# Replacements in an antibody Fv against a Thermoproteaceae nucleotidyltransferase domain-containing protein

Target, a nucleotidyltransferase domain-containing protein from Thermoproteaceae: MSYKVPGLEEFPWADYSVEFAILFGSRAGGRLVKGDWDIAVWLSDQDKYADLLTALAKFLNVREELIDLIPLNYRLPCVLIIEIFRHRPVYVRDIERYLDIRFRLQNPCIDFFISRRVLGLGEPPWRL

Starting Fv (heavy chain H: and light chain L:, each numbered sequentially): VH: QVQLVQSGAEVKKPGASVKVSCKGSGYSFKFYGMHWVRQAPGQRLEWIGEIDPFHGYTRYNQKFKGRVTLTVDISASTAYMELSSLRSEDTAVYYCARDDGNDLKLDIWGQGTLVTVSS VL: DVVMTQSPLSLPVTPGEPASISCRSSQSLLEYYGYDYLNWYLQKPGQSPQLLIYGVSNRASGVPDRFSGSGSGTDFTLKISRVEAEDVGVYYCMQASDDPDTFGQGTKVEIK

Predicted structure:
């Protein structure tokens, strides 16, 4: 009998009010590289953040300082939104809700950011 | 149990500055946005700006043209609004209000701080 | 700036009767997010504003079901199915869809 090493897909995301979670950054392409764990989450209850961070650190067997846990909301900078949603989620509670949130976050950033770069207008005025 | 408690009323002369504090309790202060809204006597509510303590951004109503500065002290669970170069038109009740970020709504409001600017 | 225009500005009502408040934006609120971030607040006499309705039609926690919101794009409505004495105050619509956030003039609801 062989044990499977638990990945982030096996973490109990729902216990911490997480609607979806995405591993991004350098660790998304390989499990153990130098640097922080970059994890984006949509929390339905922001007061769960500290408990989630502690539980993730315990699950991954790392110090909390090595986890960059990003709570998503509609006010985040577009460069971060675009980077995060290049990656498939490691957890989704409800696919229709995930797609709805993703499109609301991602689509304006893609259209706006591409238009400004093509037209040479510089950075967006308030969503960085 | 969630509440925002603001500093007391202020009387200022034109040209001075004022700094209003807003202490949050009963929730995880760092992970919610804080907005500032004012209401001059008999006038509509007017949005001043917002600060996001976790993500480190601010957004200002351009009407105030750099006269307003929003800051936070996360360890004290306190937001601050400083308005400089005060005019008589700045006489108003100033409110802080919490933004949960998910629905762009101001779900908890402070009690208000009256700032009177008189010559 | 998006201008929010409320109608009427003064609304005397008899308790038990319905009330309706209109809010119109100078441009569509769907433009940036593809979603109307239109909220309603009530400021009772001597109190801070309180959230009633968010995202056009969602009641905030503890708000009675006699309050309802509707509309899309530029035209929005708050309805009170049966006005009670505790509902007196000034009602404000607010848009958060476009920078800066803006409020309507307010509608003063009072018992006649």
């Amino acid at each position: 009998m062989s044990y499977k090493v638990p990945g982030l897909e096996e973490f109990p995301w729902a216990d911490y009010s997480v609607e979806f979670a995405i591993l991004f950054g350098s660790r998304a392409g390989g499990r153990l590289v130098k640097g922080d764990w970059d994890i984006a989450v949509w929390l339905s209850d922001q007061d769960k953040y500290a408990d989630l961070l502690t539980a993730l650190a315990k699950f991954l067997n790392v110090r909390e300082e090595l986890i960059d846990l990003i709570p998503l909301n509609y006010r985040l900078p577009c460069v971060l939104i675009i980077e995060i949603f290049r990656h498939r989620p490691v957890y989704v509670r409800d696919i229709e809700r995930y797609l709805d949130i993703r499109f609301r976050l991602q689509n304006p950033c893609i259209d706006f950011f591409i238009s400004r770069r093509v037209l040479g207008l510089g950075e967006p005025p308030w969503r960085l | 149990q969630v509440q925002l408690v603001q500093s007391g009323a202020e009387v200022k002369k034109p040209g001075a500055s004022v700094k209003v504090s807003c202490k949050g309790s009963g929730y995880s202060f760092k992970f919610y946005g804080m907005h500032w809204v004012r209401q001059a006597p008999g006038q509509r509510l007017e949005w001043i700006g917002e600060i996001d303590p976790f993500h480190g951004y601010t957004r200002y109503n351009q009407k105030f043209k750099g006269r307003v500065t929003l800051t936070v002290d996360i360890s004290a669970s306190t937001a601050y609004m400083e308005l400089s170069s005060l005019r008589s038109e700045d006489t108003a009740v100033y409110y802080c209000a919490r933004d949960d970020g998910n629905d762009l709504k101001l779900d908890i409001w402070g009690q208000g701080t009256l700032v009177t600017v008189s010559s | 700036d998006v201008v929010m225009t409320q109608s009427p500005l003064s609304l005397p009502v008899t308790p038990g009767e319905p009330a309706s408040i209109s809010c119109r934006s100078s441009q569509s609120l769907l433009e940036y997010y593809g979603y109307d971030y239109l909220n309603w607040y009530l400021q009772k006499p001597g109190q801070s504003p309180q959230l009633l309705i968010y995202g056009v039609s969602n009641r905030a926690s503890g708000v009675p079901d006699r309050f309802s919101g509707s509309g899309s794009g530029t035209d929005f409505t708050l309805k009170i199915s049966r006005v009670e004495a505790e509902d007196v105050g000034v009602y404000y619509c607010m848009q958060a869809s476009d920078d800066p956030d803006t409020f309507g003039q307010g509608t003063k609801v009072e018992i006649k």

All structures and binding outcomes were computed, not measured.

## Round 1: F to H at position H:31

Scoring this replacement suggested better predicted binding. In CDR-H1, histidine lay against target Y49, as phenylalanine had. H:G101 gained a backbone-to-backbone hydrogen bond with target Y74, while H:S28 lost a hydrogen bond to target D47. The unchanged local contact did not explain the gain. H:H31 was carried forward.

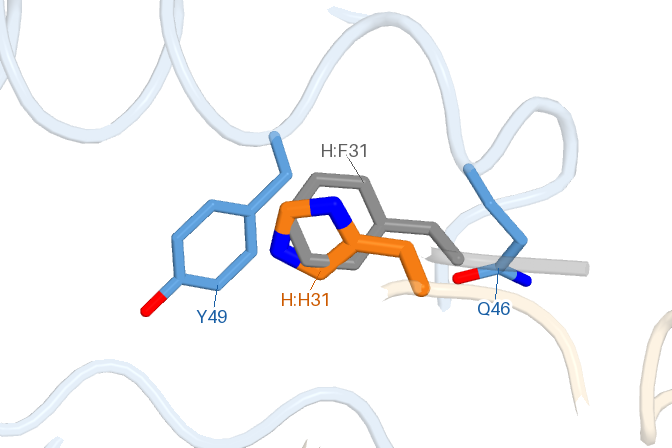
F (gray) to H (orange) at position H:31, with target Q46 and Y49 (blue). The close-ups each come from a single predicted structure, whose polar contacts are dashed; a bond that most other predictions lack is treated as absent in the text.

## Round 2: L to M at position H:104

Carrying this CDR-H3 replacement, the binder was predicted to attach about as firmly as the best design so far. Both side chains rested on target Y74 and R75, apparently offering equivalent nonpolar surfaces. Leucine stayed.

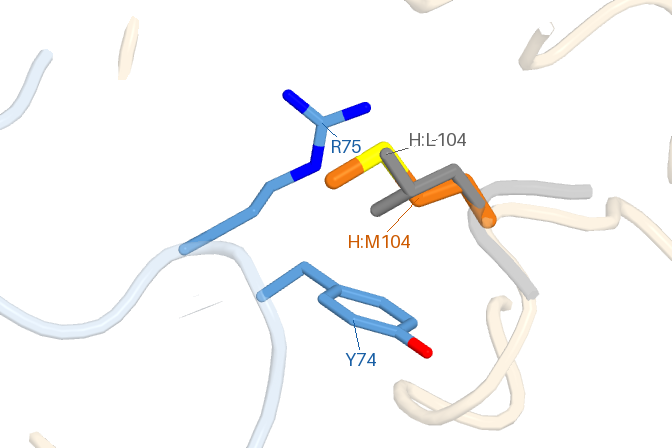
L to M at position H:104, with target Y74 and R75.

## Round 3: G to L at position H:33

For this CDR-H1 replacement, the model expected binding to rise. Glycine had made no stable contact, whereas leucine reached target R75, plausibly filling space beside its aliphatic stem. H:Y32 also gained a hydrogen bond to target D47, and H:Y57 and L:Y37 met target L76 and R104, respectively. H:L33 was carried forward.

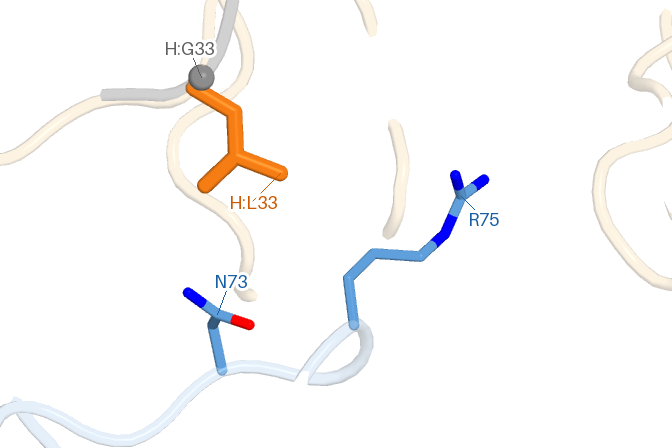
G to L at position H:33, with target N73 and R75.

## Round 4: H to F at position H:55

Following this CDR-H2 replacement, the modelled complex showed severely impaired binding. Histidine had touched target P71 and L76 and hydrogen-bonded to the P71 backbone. Phenylalanine, which cannot form that bond, lay against target I70, L76 and L80. Other losses included the hydrogen bond from H:D52 to target N73, suggesting that nonpolar contact could not replace these polar anchors. Histidine stayed.

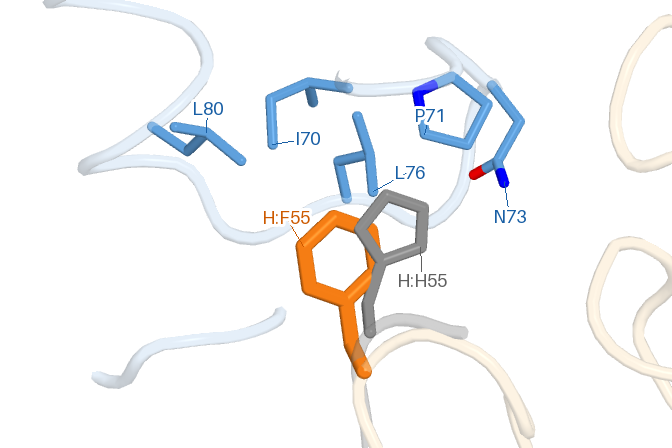
H to F at position H:55, with target I70, P71, N73, L76 and L80.

## Round 5: H to F at position H:31

This variant was predicted to roughly keep the affinity of the best design so far. Either ring met target Y49, and H:S28 regained its hydrogen bond to target D47. Histidine's earlier advantage was not evident with H:L33 present, so it may have depended on context. H:H31 was retained.

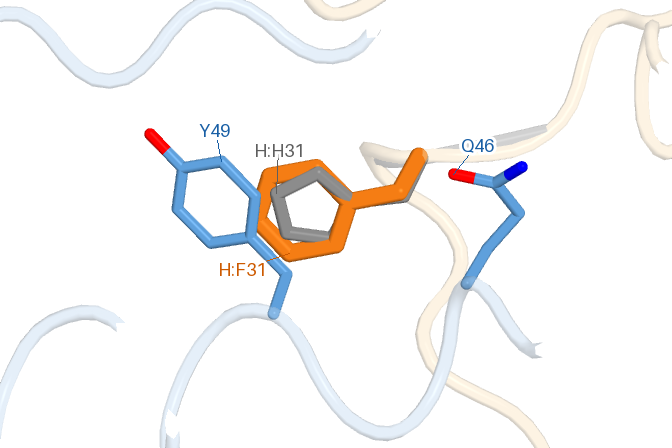
H to F at position H:31, with target Q46 and Y49.

## Round 6: L to Y at position H:104

Scoring this replacement suggested little change in predicted binding. Tyrosine preserved leucine's contacts with target Y74 and R75. New interactions, including a salt bridge between H:D103 and target R104, were perhaps offset by lost light-chain contacts with target D100 and R104. Leucine stayed.

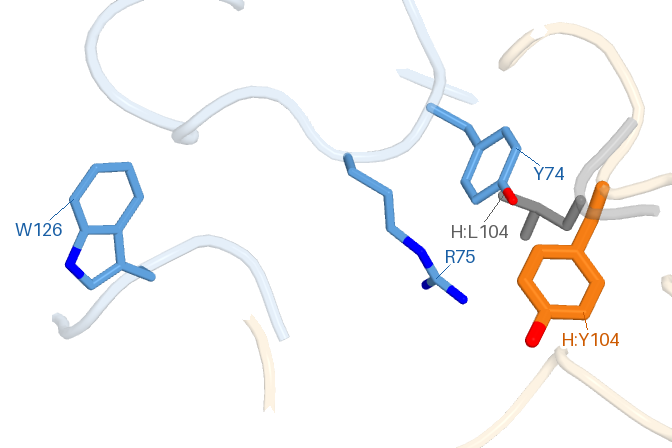
L to Y at position H:104, with target Y74, R75 and W126.

## Round 7: Y to L at position L:37

With this CDR-L1 replacement, the binder was expected to attach about as firmly as before. Tyrosine had leaned on target R104 and hydrogen-bonded to it, whereas leucine made no lasting contact. That interaction therefore seemed to bring little net benefit. Leucine was not adopted.

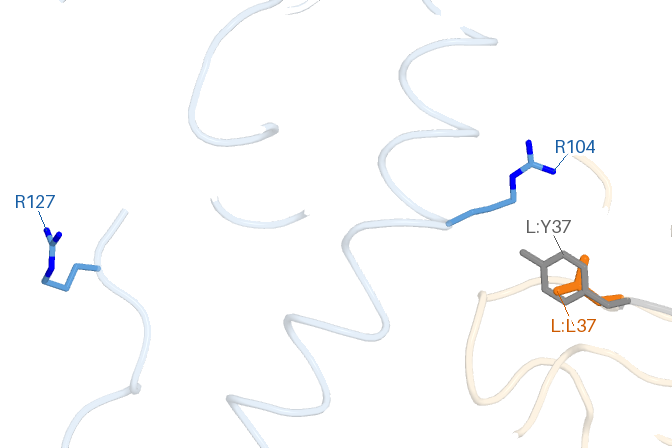
Y to L at position L:37, with target R104 and R127.

## Round 8: F to Y at position H:54

For this CDR-H2 replacement, the model expected binding to fall. Tyrosine kept the contacts with target Y49 and P71, reached I70, and hydrogen-bonded to Y49, D68 and the L69 backbone. Elsewhere, L:Y37 no longer rested on target R104. The new bonds may not have repaid the cost of stripping water from the hydroxyl. Phenylalanine stayed.

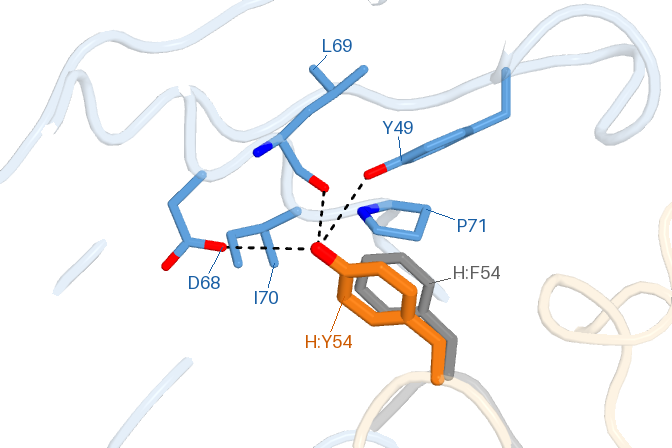
F to Y at position H:54, with target Y49, D68, L69, I70 and P71.

## Round 9: Y to F at position L:37

Following this replacement, the modelled complex showed greatly improved binding. Without its hydroxyl, the ring left target R104 for Y74. L:Y33 also settled against target Y74 and hydrogen-bonded to its backbone, and the L:Y32 backbone bonded to target N107, although L:Y35 lost contact with target D100. Since leucine had given no gain, an aromatic ring lacking the hydroxyl probably seated CDR-L1 better. L:F37 was carried forward.

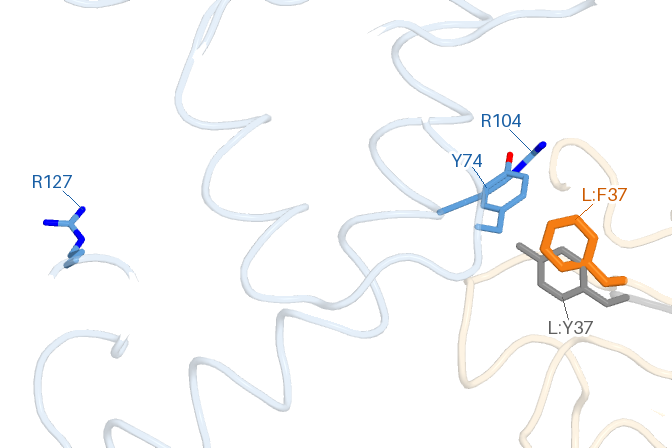
Y to F at position L:37, with target Y74, R104 and R127.

## Round 10: Y to W at position L:33

This CDR-L1 variant was predicted to lose much affinity. Tryptophan still covered target Y74, R104 and P108 and added W126, but lacked tyrosine's hydrogen bonds to target R75 and the Y74 backbone. The L:A96 backbone also lost its bond to target R75. A larger ring apparently could not compensate for a well-placed hydroxyl. Tyrosine stayed.

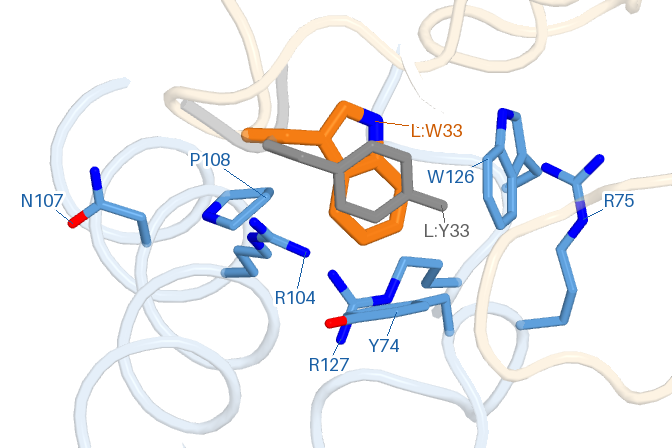
Y to W at position L:33, with target Y74, R75, R104, P108 and W126.

## Round 11: Y to F at position L:32

Scoring this CDR-L1 replacement suggested essentially unchanged predicted binding. Both residues sat against target P108 and bonded through their backbone to target N107, neither of which required the hydroxyl. Tyrosine was retained.

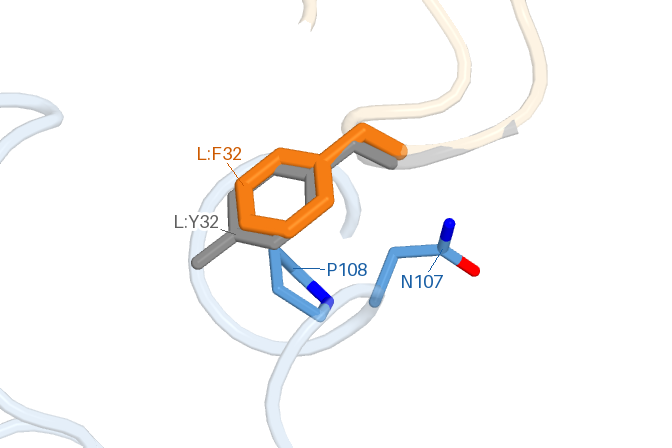
Y to F at position L:32, with target N107 and P108.

## Round 12: G to F at position H:101

Carrying this CDR-H3 replacement, the binder was predicted to attach far less firmly. Phenylalanine touched target Q46, P71, L72 and N73, but glycine's backbone-to-backbone hydrogen bond with target Y74 disappeared, as did the bond from the H:D100 backbone to target Q46. The bulky ring probably prevented the loop's close approach. Glycine stayed.

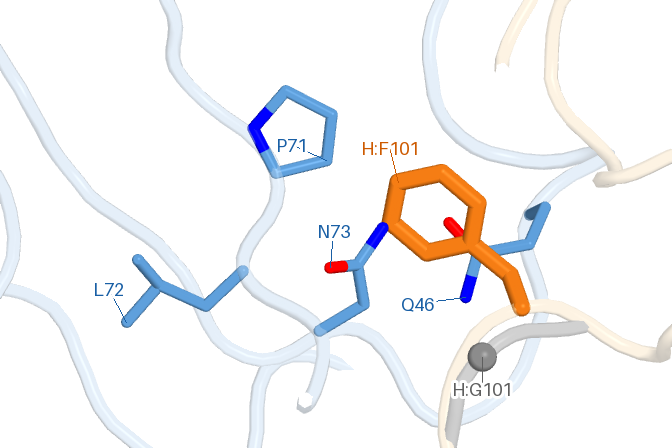
G to F at position H:101, with target Q46, P71, L72 and N73.

## Round 13: G to R at position L:34

For this CDR-L1 replacement, the model expected binding to fall. Glycine had only grazed target F103 and N107, and arginine found no stable partner. L:Y35 gained a hydrogen bond to target N107, but L:Y32 lost its hold on target N107 and P108, suggesting that the loop's shape relied on glycine. Arginine was not adopted.

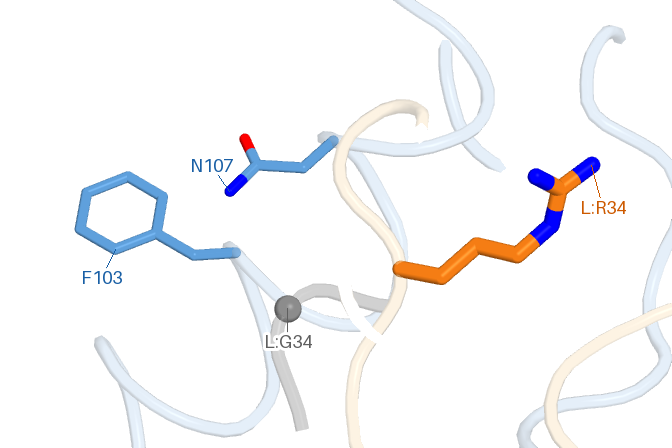
G to R at position L:34, with target F103 and N107.

## Round 14: R to Q at position H:59

Following this CDR-H2 replacement, the modelled complex showed about the same binding. Arginine had placed a positive charge near target R75. Neutral glutamine instead met target W126 and hydrogen-bonded to the R127 backbone. These seemingly favorable changes left the lack of gain unexplained. Arginine stayed.

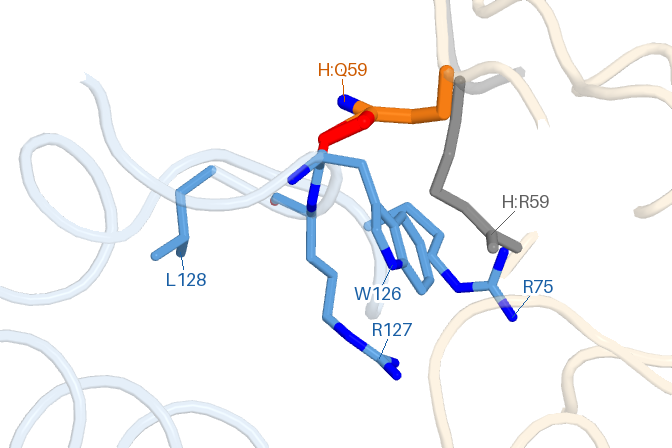
R to Q at position H:59, with target R75, W126, R127 and L128.

## Round 15: R to W at position H:59

This variant was predicted to roughly match the affinity of the best design so far. Tryptophan removed the like charge near target R75 and touched the target's terminal L128. Together with glutamine, it suggested that neither the repulsion nor contact with the target's tail mattered much. Arginine was retained.

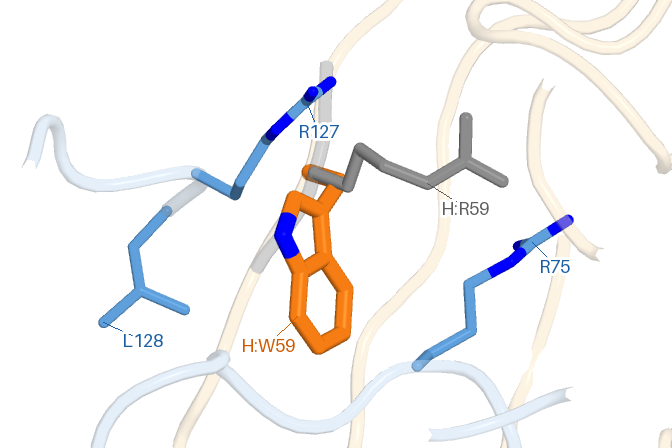
R to W at position H:59, with target R75, R127 and L128.

## The design combining H:H31, H:L33 and L:F37

The best design overall carried F to H at position H:31, G to L at position H:33 and Y to F at position L:37. It was predicted to bind far better than the starting Fv, and its interface was modelled with confidence.

Its sequence was: VH: QVQLVQSGAEVKKPGASVKVSCKGSGYSFKHYLMHWVRQAPGQRLEWIGEIDPFHGYTRYNQKFKGRVTLTVDISASTAYMELSSLRSEDTAVYYCARDDGNDLKLDIWGQGTLVTVSS VL: DVVMTQSPLSLPVTPGEPASISCRSSQSLLEYYGYDFLNWYLQKPGQSPQLLIYGVSNRASGVPDRFSGSGSGTDFTLKISRVEAEDVGVYYCMQASDDPDTFGQGTKVEIK

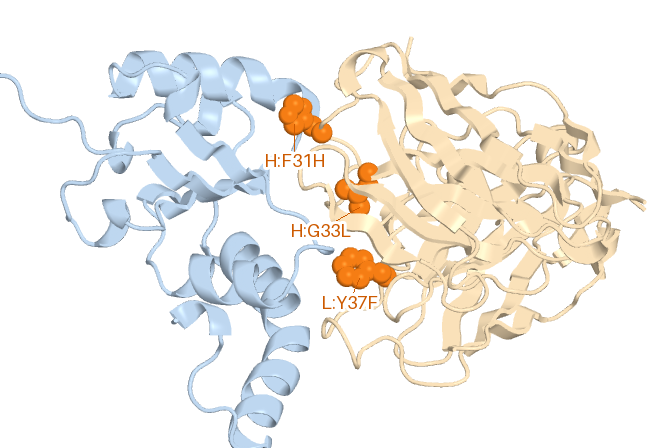
The final complex, with the target pale blue, the binder pale orange and side chains differing from the start as orange spheres.

## What the predictions favored

The predictions favored a binder that enclosed the target loop from P71 to P77. Nonpolar side chains helped beside it: leucine at H:33 against target R75 and, especially, phenylalanine at L:37 against target Y74. The acidic H:E50 and L:D101 formed salt bridges with target R75, while H:Y32 and H:N102 engaged the target's W42 to D47 segment, although these four were never varied.

Hydrogen bonds to the P71 to P77 backbone appeared central, calling for histidine at H:55, glycine at H:101 and tyrosine at L:33. There was more latitude at H:104 (leucine, methionine or tyrosine), H:59 (arginine, glutamine or tryptophan), L:32 (tyrosine or phenylalanine) and, with H:L33 present, H:31 (histidine or phenylalanine).

The predictions disfavored a hydroxyl on H:F54, a large side chain in place of H:G101 or L:G34, and trading hydrogen bonds to the target backbone for more aromatic surface.